The starting design is a nanobody of 121 residues, modelled against a surface of helices, strand and loops on Immunity protein 22 from Planctomycetia.

Target sequence: MREEGWVSLWLGTAPDADALNEYIGLSYDDNGELIASSFMLDFSLLYWDEDFREADHLETACQSVAEVLSGFSYDSRLIEQYQQQLGRTLPAEVNAVVLLYNYRHQPTAVPQTSGDVRLEFVGTAELY

Starting design: QVQLVESGGALVQPGGSLRLSCAASGFIFSIKGVRWYRQAPGKEREWVAGISSRLGSTSYEDSVEGRFTISRDDARNTVYLQMNSLKPEDTAVYYCAARAPYSPYVSKWYWGQGTQVTVSS

In silico complex, binder last:
């Protein structure tokens, strides 16, 4: 759900940056209506408005929460919040990062993977 | 294409200080974040510090926090790593990496070639 000042984080793996881009990318039909991305369908994302998103693909996978979040907008606040929730070290290495700003995701079902991209919702954080 | 060049690596004594530079060149749409990494012989490359693109927050690996400071000079398109209280364990090749757009929705990290830092008595 859109909620100002909140962010939602997904971490996981993708074979390359093009696969991740295709998985999360938005497209529109001939009538200008949104065609839901696989990312939106897999996580039942209900609303996509003015949210700002960032997504990275890493050639070398990492397992450190601080490393994976460094360099993103608000990264010191993100690192503080997510280290409290996840600890300093992730349970598995990741090479794909997706952040949705001003969006507070509330999972209602077990995440489903689709194709080669495997993302897990790992929690929300409050920027302010 | 983004090109990154590290400089400033040297031989220094324990307890000494050194400032590394990472200069970005070429046409880029935006550099949104920069990280420093290091790799000691026979070890895996490890993250050292990061800085975001604007009045950027900074982050540090535990073993360097309080001793190293990452900063940026946007006028020179350069990021710095000030390293104080250097220890023999800080001996490594230091690399910078910069985050830049790759596709409409995804960014990648682009790497420099590294600069050698050696801390020994």
């Amino acid at each position: 759900m859109r909620e100002e000042g909140w962010v939602s984080l997904w971490l996981g793996t993708a074979p390359d940056a093009d696969a991740l881009n295709e998985y999360i990318g938005l497209s529109y039909d001939d009538n200008g209506e949104l065609i839901a991305s696989s990312f939106m369908l897999d996580f039942s994302l209900l609303y996509w408005d003015e949210d700002f998103r960032e997504a990275d693909h890493l050639e070398t996978a990492c397992q450190s929460v601080a490393e994976v979040l460094s360099g993103f907008s608000y990264d010191s606040r993100l690192i503080e919040q997510y280290q409290q929730q996840l600890g300093r070290t992730l349970p598995a290495e990741v090479n794909a990062v997706v952040l949705l700003y001003n969006y507070r995701h509330q999972p209602t079902a077990v995440p489903q993977t689709s194709g080669d991209v495997r993302l897990e919702f790992v929690g929300t954080a409050e920027l302010y | 294409q983004v090109q990154l060049v590290e400089s400033g690596g040297a031989l220094v004594q324990p307890g000494g200080s050194l400032r590394l530079s990472c200069a970005a060149s070429g046409f880029i749409f935006s550099i949104k974040g920069v990280r420093w990494y290091r790799q000691a012989p026979g070890k895996e490359r490890e993250w050292v510090a990061g800085i975001s693109s604007r009045l950027g927050s900074t982050s540090y690996e535990d073993s360097v926090e309080g001793r190293f400071t990452i900063s940026r000079d946007d006028a020179r398109n350069t990021v710095y790593l000030q390293m104080n209280s250097l220890k023999p364990e800080d001996t490594a090749v230091y690399y910078c990496a910069a985050r830049a757009p790759y596709s409409p929705y995804v960014s990648k990290w682009y790497w420099g070639q590294g600069t050698q830092v050696t801390v020994s008595s």

Residues are numbered sequentially along each chain, not by an antibody scheme. Every structure and binding effect described here is computed rather than measured.

The binder's CDR3 lays Y102, S103, Y105 and V106 against the target's stretch from A17 to L26. Binder S107 pairs backbone to backbone with target A55 and H57, while binder R99 forms salt bridges with target E54 and D56. R35 of CDR1 and the framework residues Y37 and W47 meet the target around E67 and S70, and CDR2 reaches target G71, D75 and S76.

Consider first K32I, in CDR1. Relative to the starting design, predicted affinity is lowered. Lysine and isoleucine alike only graze target G71, so the contacts do not explain the loss. The lysine stays.

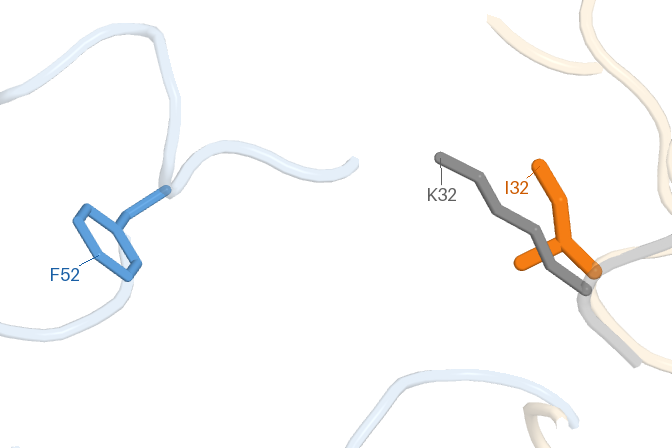
K32I near target F52, with the old side chain in gray, the new one in orange and the target in blue. In every panel, a dashed line is a polar contact in that particular model; the text goes by what most predictions agree on, which may be fewer bonds.

Under S107G, in CDR3, predicted binding is far worse. The serine's backbone hydrogen bonds to target A55 and H57, but the glycine variant cannot be placed reliably on the target. Glycine could in principle make the same bonds, so its flexibility may be unsettling the loop that presents them.

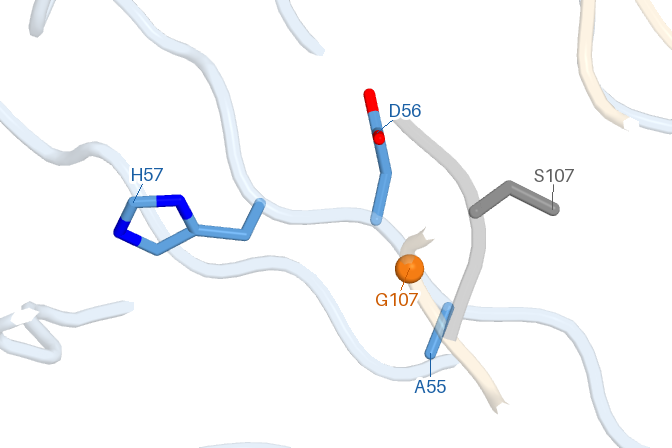
S107G beside target A55, D56 and H57.

As a result of S57V, in CDR2, much predicted affinity is lost. The serine hydrogen bonds to the side chain of target D75 and to the backbone of D75 and S76. Valine, which has no hydroxyl, only rests against S76, and binder W47 also loses its bond to target S70. The site appears to need a polar group as well as a fitting shape.

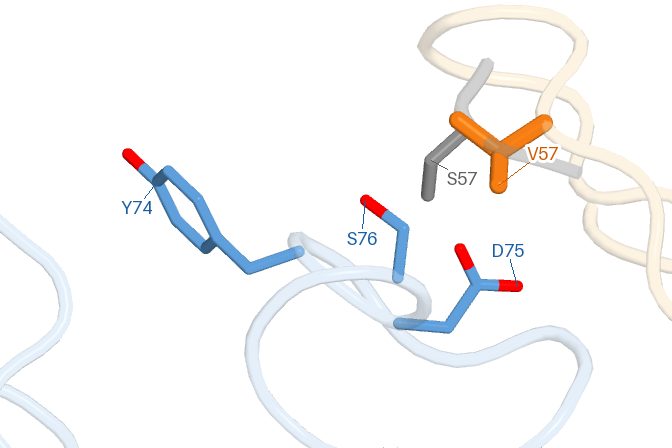
S57V with target Y74, D75 and S76.

Consider G50L, also in CDR2. Against the best design so far, still the starting one, computed affinity is sharply lowered. The glycine lies just within reach of target S70, and with leucine no dependable complex emerges. There is probably too little room for a large side chain.

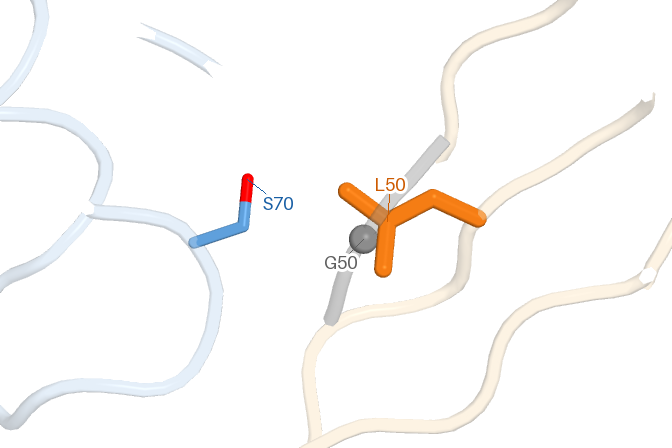
G50L next to target S70.

Under S57R, modelled binding is far worse. Arginine might seem a natural partner for the acidic target D75, yet it forms no salt bridge and, like valine, keeps only the contact with target S76. The exact placement of a short hydrogen-bonding group seems to count for more here than complementary charge.

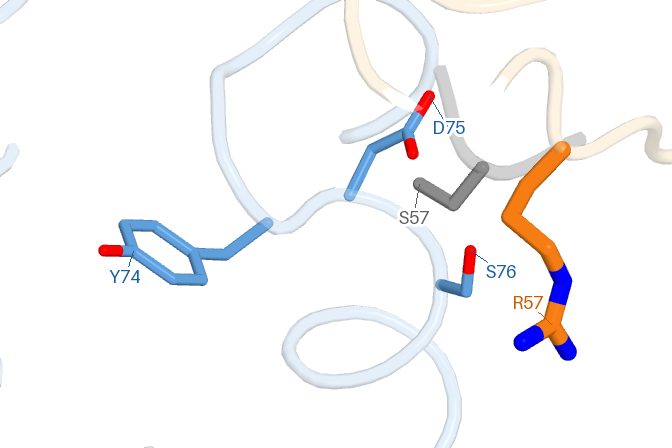
S57R with target Y74, D75 and S76.

The next step combines L55E and S57T in CDR2 with K108V in CDR3. As a result, predicted affinity is neither appreciably gained nor lost. Binder E55 reaches target S73, where leucine had no steady partner. Threonine keeps hydrogen bonds to target D75 but gives up S76, and valine loosens the lysine's contact with target A17. Gains and losses may cancel, or each may be small. The starting design is retained.

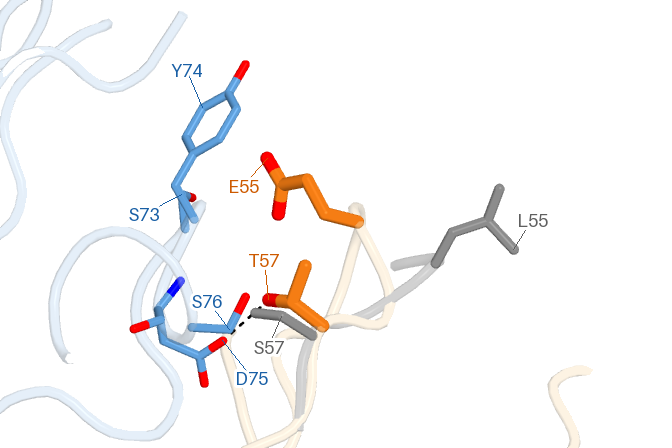
S57T and L55E along target S73, Y74, D75 and S76.

Consider S107K. Predicted affinity is greatly lowered. In place of the serine's pairing with target A55 and H57, there is no trustworthy bound arrangement to inspect. Since a longer side chain fares badly, as does none at all, serine may suit the local shape of CDR3.

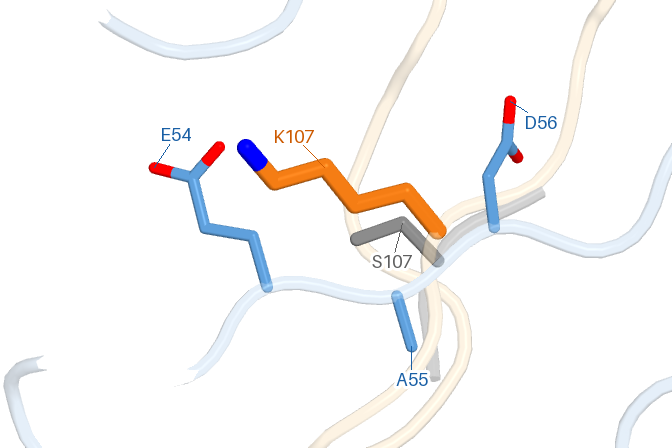
S107K beside target E54, A55 and D56.

Under S57H in CDR2, together with R99K and W109L in CDR3, computed binding is far worse. Histidine loses the hydrogen bonds to target D75 and S76. Lysine keeps the salt bridge to target D56 but not to E54, and leucine cannot donate the tryptophan's hydrogen bond to D56. Binder W111 gains a bond to target E59, while binder R35 and W47 lose contacts with target V68 and S70, respectively. Each change removes polar contacts, so none can be singled out.

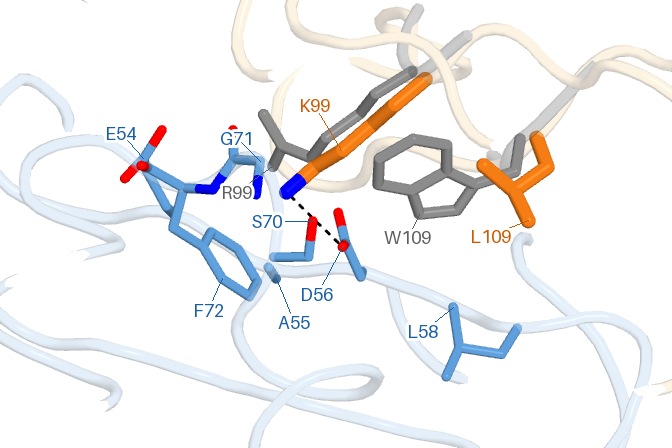
R99K and W109L among target residues including E54, D56, L58, G71 and F72.

As a result of G33M, in CDR1, a great deal of predicted affinity is lost. The glycine sits at the edge of contact with target G71, and the methionine variant finds no convincing placement. A side chain this long plausibly crowds the target loop.

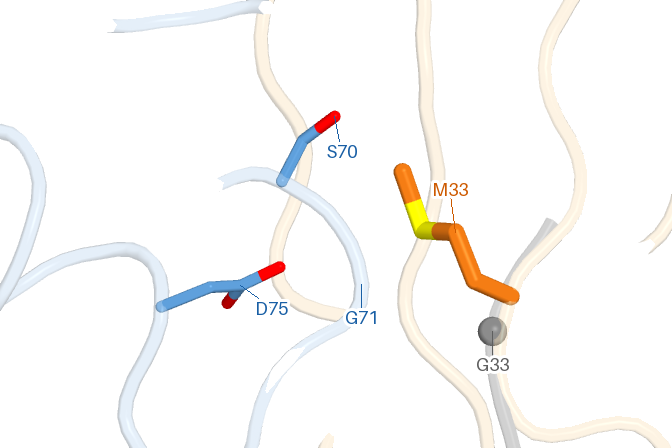
G33M near target S70, G71 and D75.

Consider S52N and S57T in CDR2, combined with W109Y in CDR3. Relative to the best design so far, predicted affinity is raised. Where binder S52 simply lay against target G71, asparagine uses its amide to add hydrogen bonds, reaching the backbone of target G71 and F72 and the side chain of D75. Threonine keeps a hydroxyl and a bond to target D75, though not the serine's bonds to the backbone. Tyrosine preserves the hydrogen bond to target D56 and also leans on L58.

Elsewhere, binder R35 gains packing against target E67 but loses its bond to V68, binder W47 lets go of target S70, and binder W111 bonds to target E59. The asparagine's new bonds are an attractive explanation, but the credit belongs to the set. All three changes are carried forward.

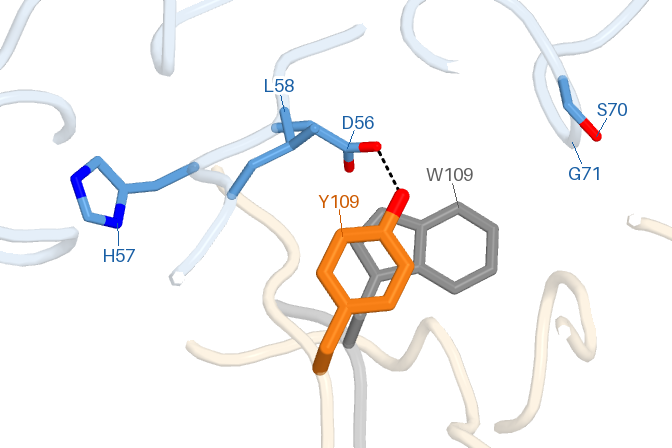
W109Y with target D56, H57, L58, S70 and G71.

Under L55E, now made alone on this new design, predicted binding is better. Leucine only brushes target D75, whereas glutamate settles against target S73 and accepts a hydrogen bond from the backbone of Y74. These contacts apparently outweigh the cost of bringing a negative charge close to D75. Binder Y105 also gains contact with target L26 and loses a bond to E50. The change is kept. Its earlier appearance in a neutral combination shows how companion changes or a different background can hide a benefit.

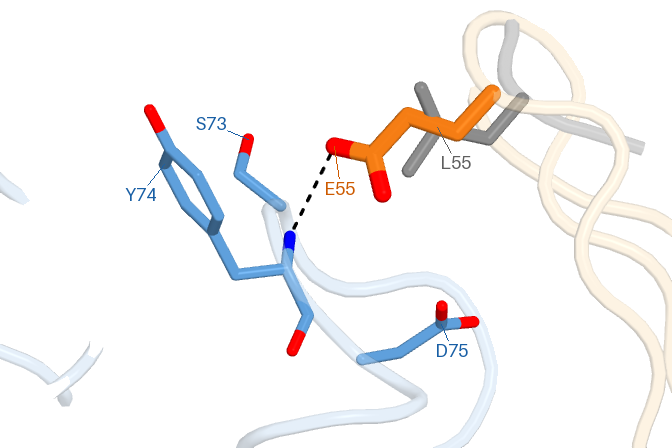
L55E against target S73, Y74 and D75.

As a result of G33A, computed affinity is gained. The glycine has no steady target contact in this design, and alanine's methyl group now meets target G71. Binder R99 also picks up a salt bridge with target E54, while binder T57 loses contact with target S76. Taken with the methionine result, this suggests a small space that a methyl fills and a long chain overfills. Alanine joins the best design so far.

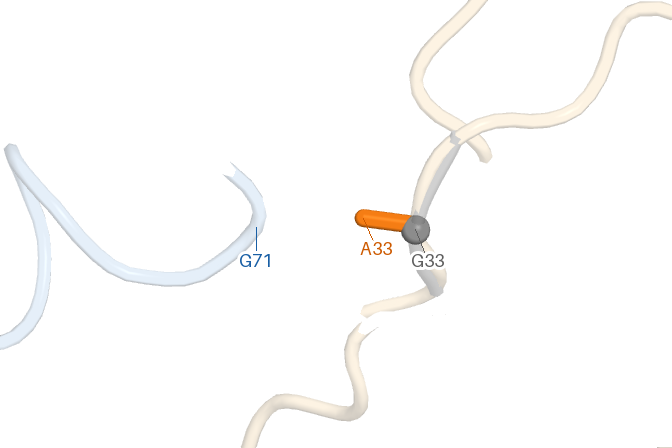
G33A facing target G71.

Consider E55A. Predicted affinity falls steeply. Alanine gives up the glutamate's contacts with target S73 and Y74 and finds no lasting replacement, although binder T57 again touches target S76. Removing the like charge near target D75 evidently does not compensate, which supports the inference that the glutamate's own contacts matter, beyond the mere removal of leucine.

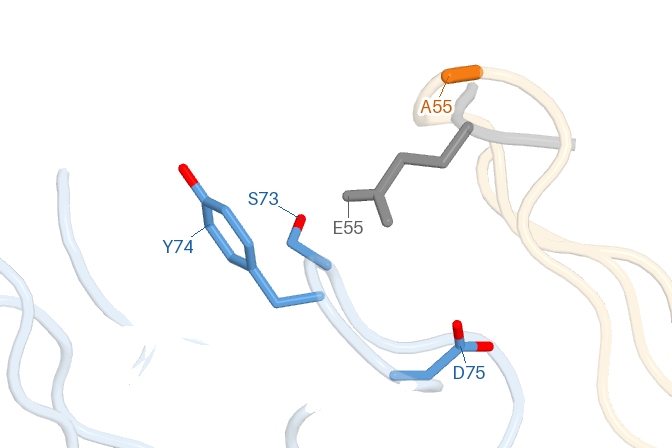
E55A with target S73, Y74 and D75.

Under Y102R, in CDR3, modelled binding is worse. Tyrosine lies across target A17 and D18 and hydrogen bonds to D18. Arginine makes a salt bridge with D18 but packs only against A17, and binder K108 loses its own contact with that target residue. A salt bridge must compete with water, and this one may not repay the loss of the ring's packing. The tyrosine stays.

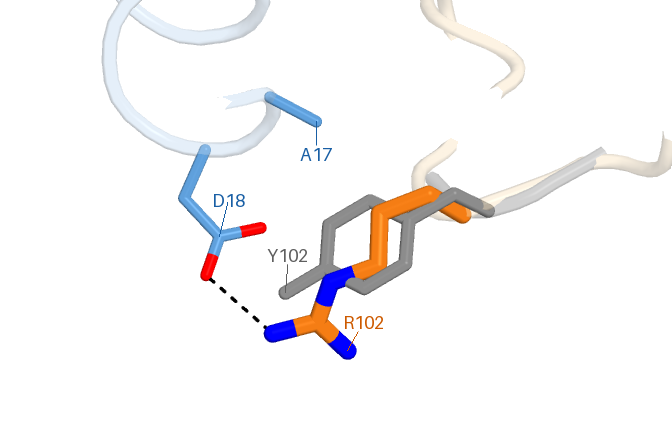
Y102R beside target A17 and D18.

As a result of S107R, much predicted affinity is lost. Yet arginine retains the backbone pairing with target A55 and H57 and adds packing and a salt bridge with E54, so the contacts do not account for the outcome. As with glycine and lysine, the cost may lie in the conformation of the loop.

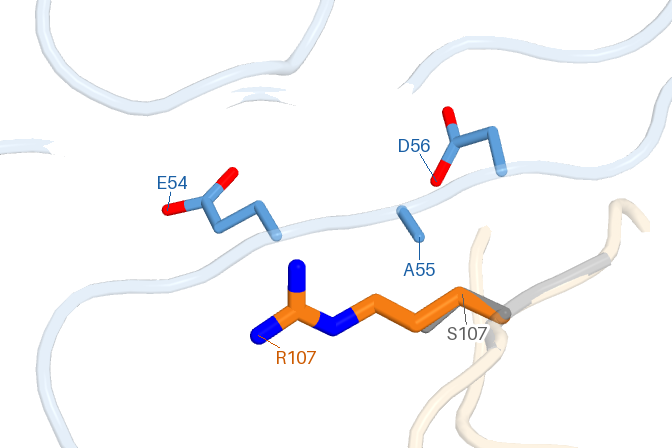
S107R beside target E54, A55 and D56.

Consider N52S, E55A and Y109W together. Relative to the best design so far, predicted affinity is greatly lowered. Serine trades the asparagine's contacts with target F72 and D75 for one with G71, and alanine again abandons target S73 and Y74. Tryptophan bonds to target D56, replacing the tyrosine's contacts with L58 and the S70 backbone. Binder R35, W47 and R99 shift their contacts too. Because E55A alone produces a large loss, this step says little about the two reversions.

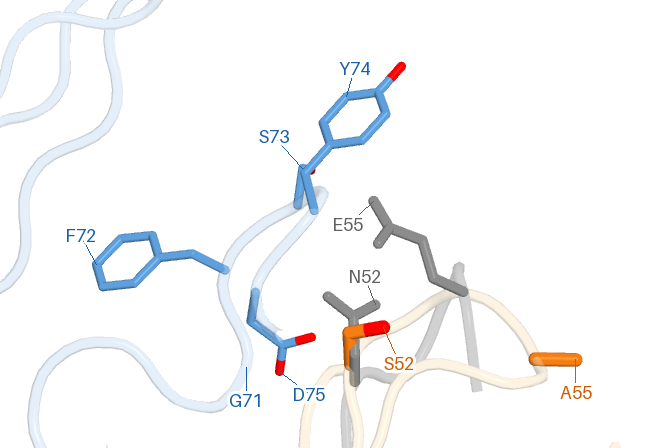
N52S and E55A along the target stretch from G71 to D75.

Under G50L and I51N in CDR2, with Y105Q in CDR3, computed binding is far worse. Beforehand, binder G50 and I51 only skim target S70, while binder Y105 nestles among target N21, I24, G25, L26 and R53. Afterward, the complex is too uncertain to read. G50L was already very damaging on the starting design, so the cost of the other changes cannot be separated.

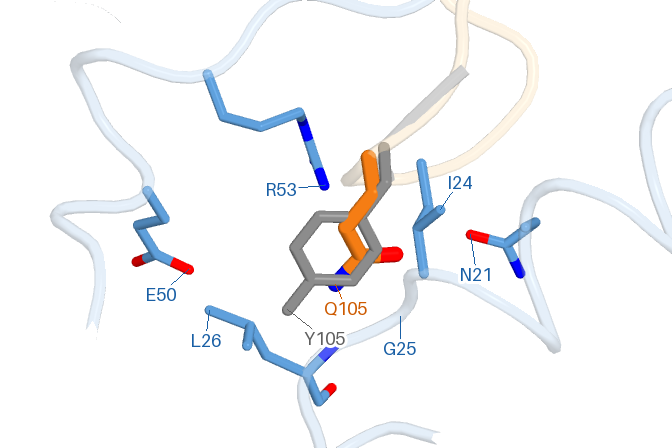
Y105Q among target N21, I24, G25, L26, E50 and R53.

The best design overall therefore carries G33A, S52N, L55E, S57T and W109Y. It is predicted to bind far better than the starting design, and its interface is modelled with confidence.

Final design: QVQLVESGGALVQPGGSLRLSCAASGFIFSIKAVRWYRQAPGKEREWVAGINSREGTTSYEDSVEGRFTISRDDARNTVYLQMNSLKPEDTAVYYCAARAPYSPYVSKYYWGQGTQVTVSS

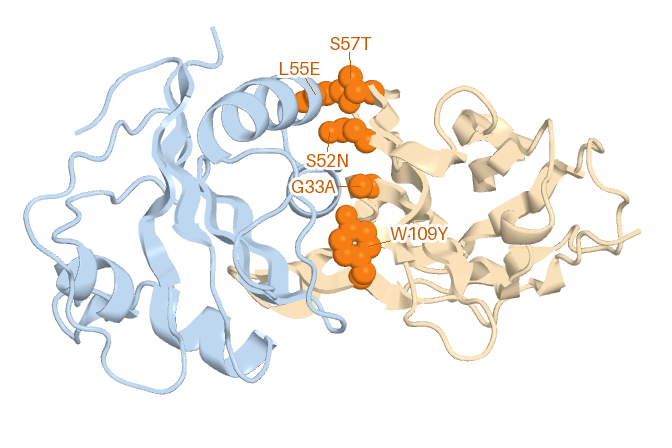
The final complex, with the target in pale blue, the binder in pale orange and the side chains that differ from the start as orange spheres.

For this target, the predictions favor a CDR2 that offers well-placed polar groups to the target's stretch from F72 to D75. Glutamate at binder position 55 has the most direct support, reaching target S73 and the Y74 backbone despite the nearby acid. Position 57 appears to need the small hydroxyl side chain of serine or threonine, directed at target D75. Binder N52 and Y109 are favored as part of a set with T57. Near target S70 and G71, small residues do best: alanine at binder position 33 and glycine at 50.

In CDR3, the predictions favor serine at 107, paired with the target strand, and tyrosine over arginine at 102. Binder R99 against the target's acidic E54 and D56, binder Y105 and V106 around target N21, and binder R35, Y37 and W47 around target E67 also carry the modelled interface, although none is varied alone. The predictions argue against bulky side chains at binder positions 33 and 50, isoleucine at 32, alanine at 55, valine at 57 and glycine at 107. They also argue against adding positive charge at 57, 102 or 107 merely because a target acid lies nearby.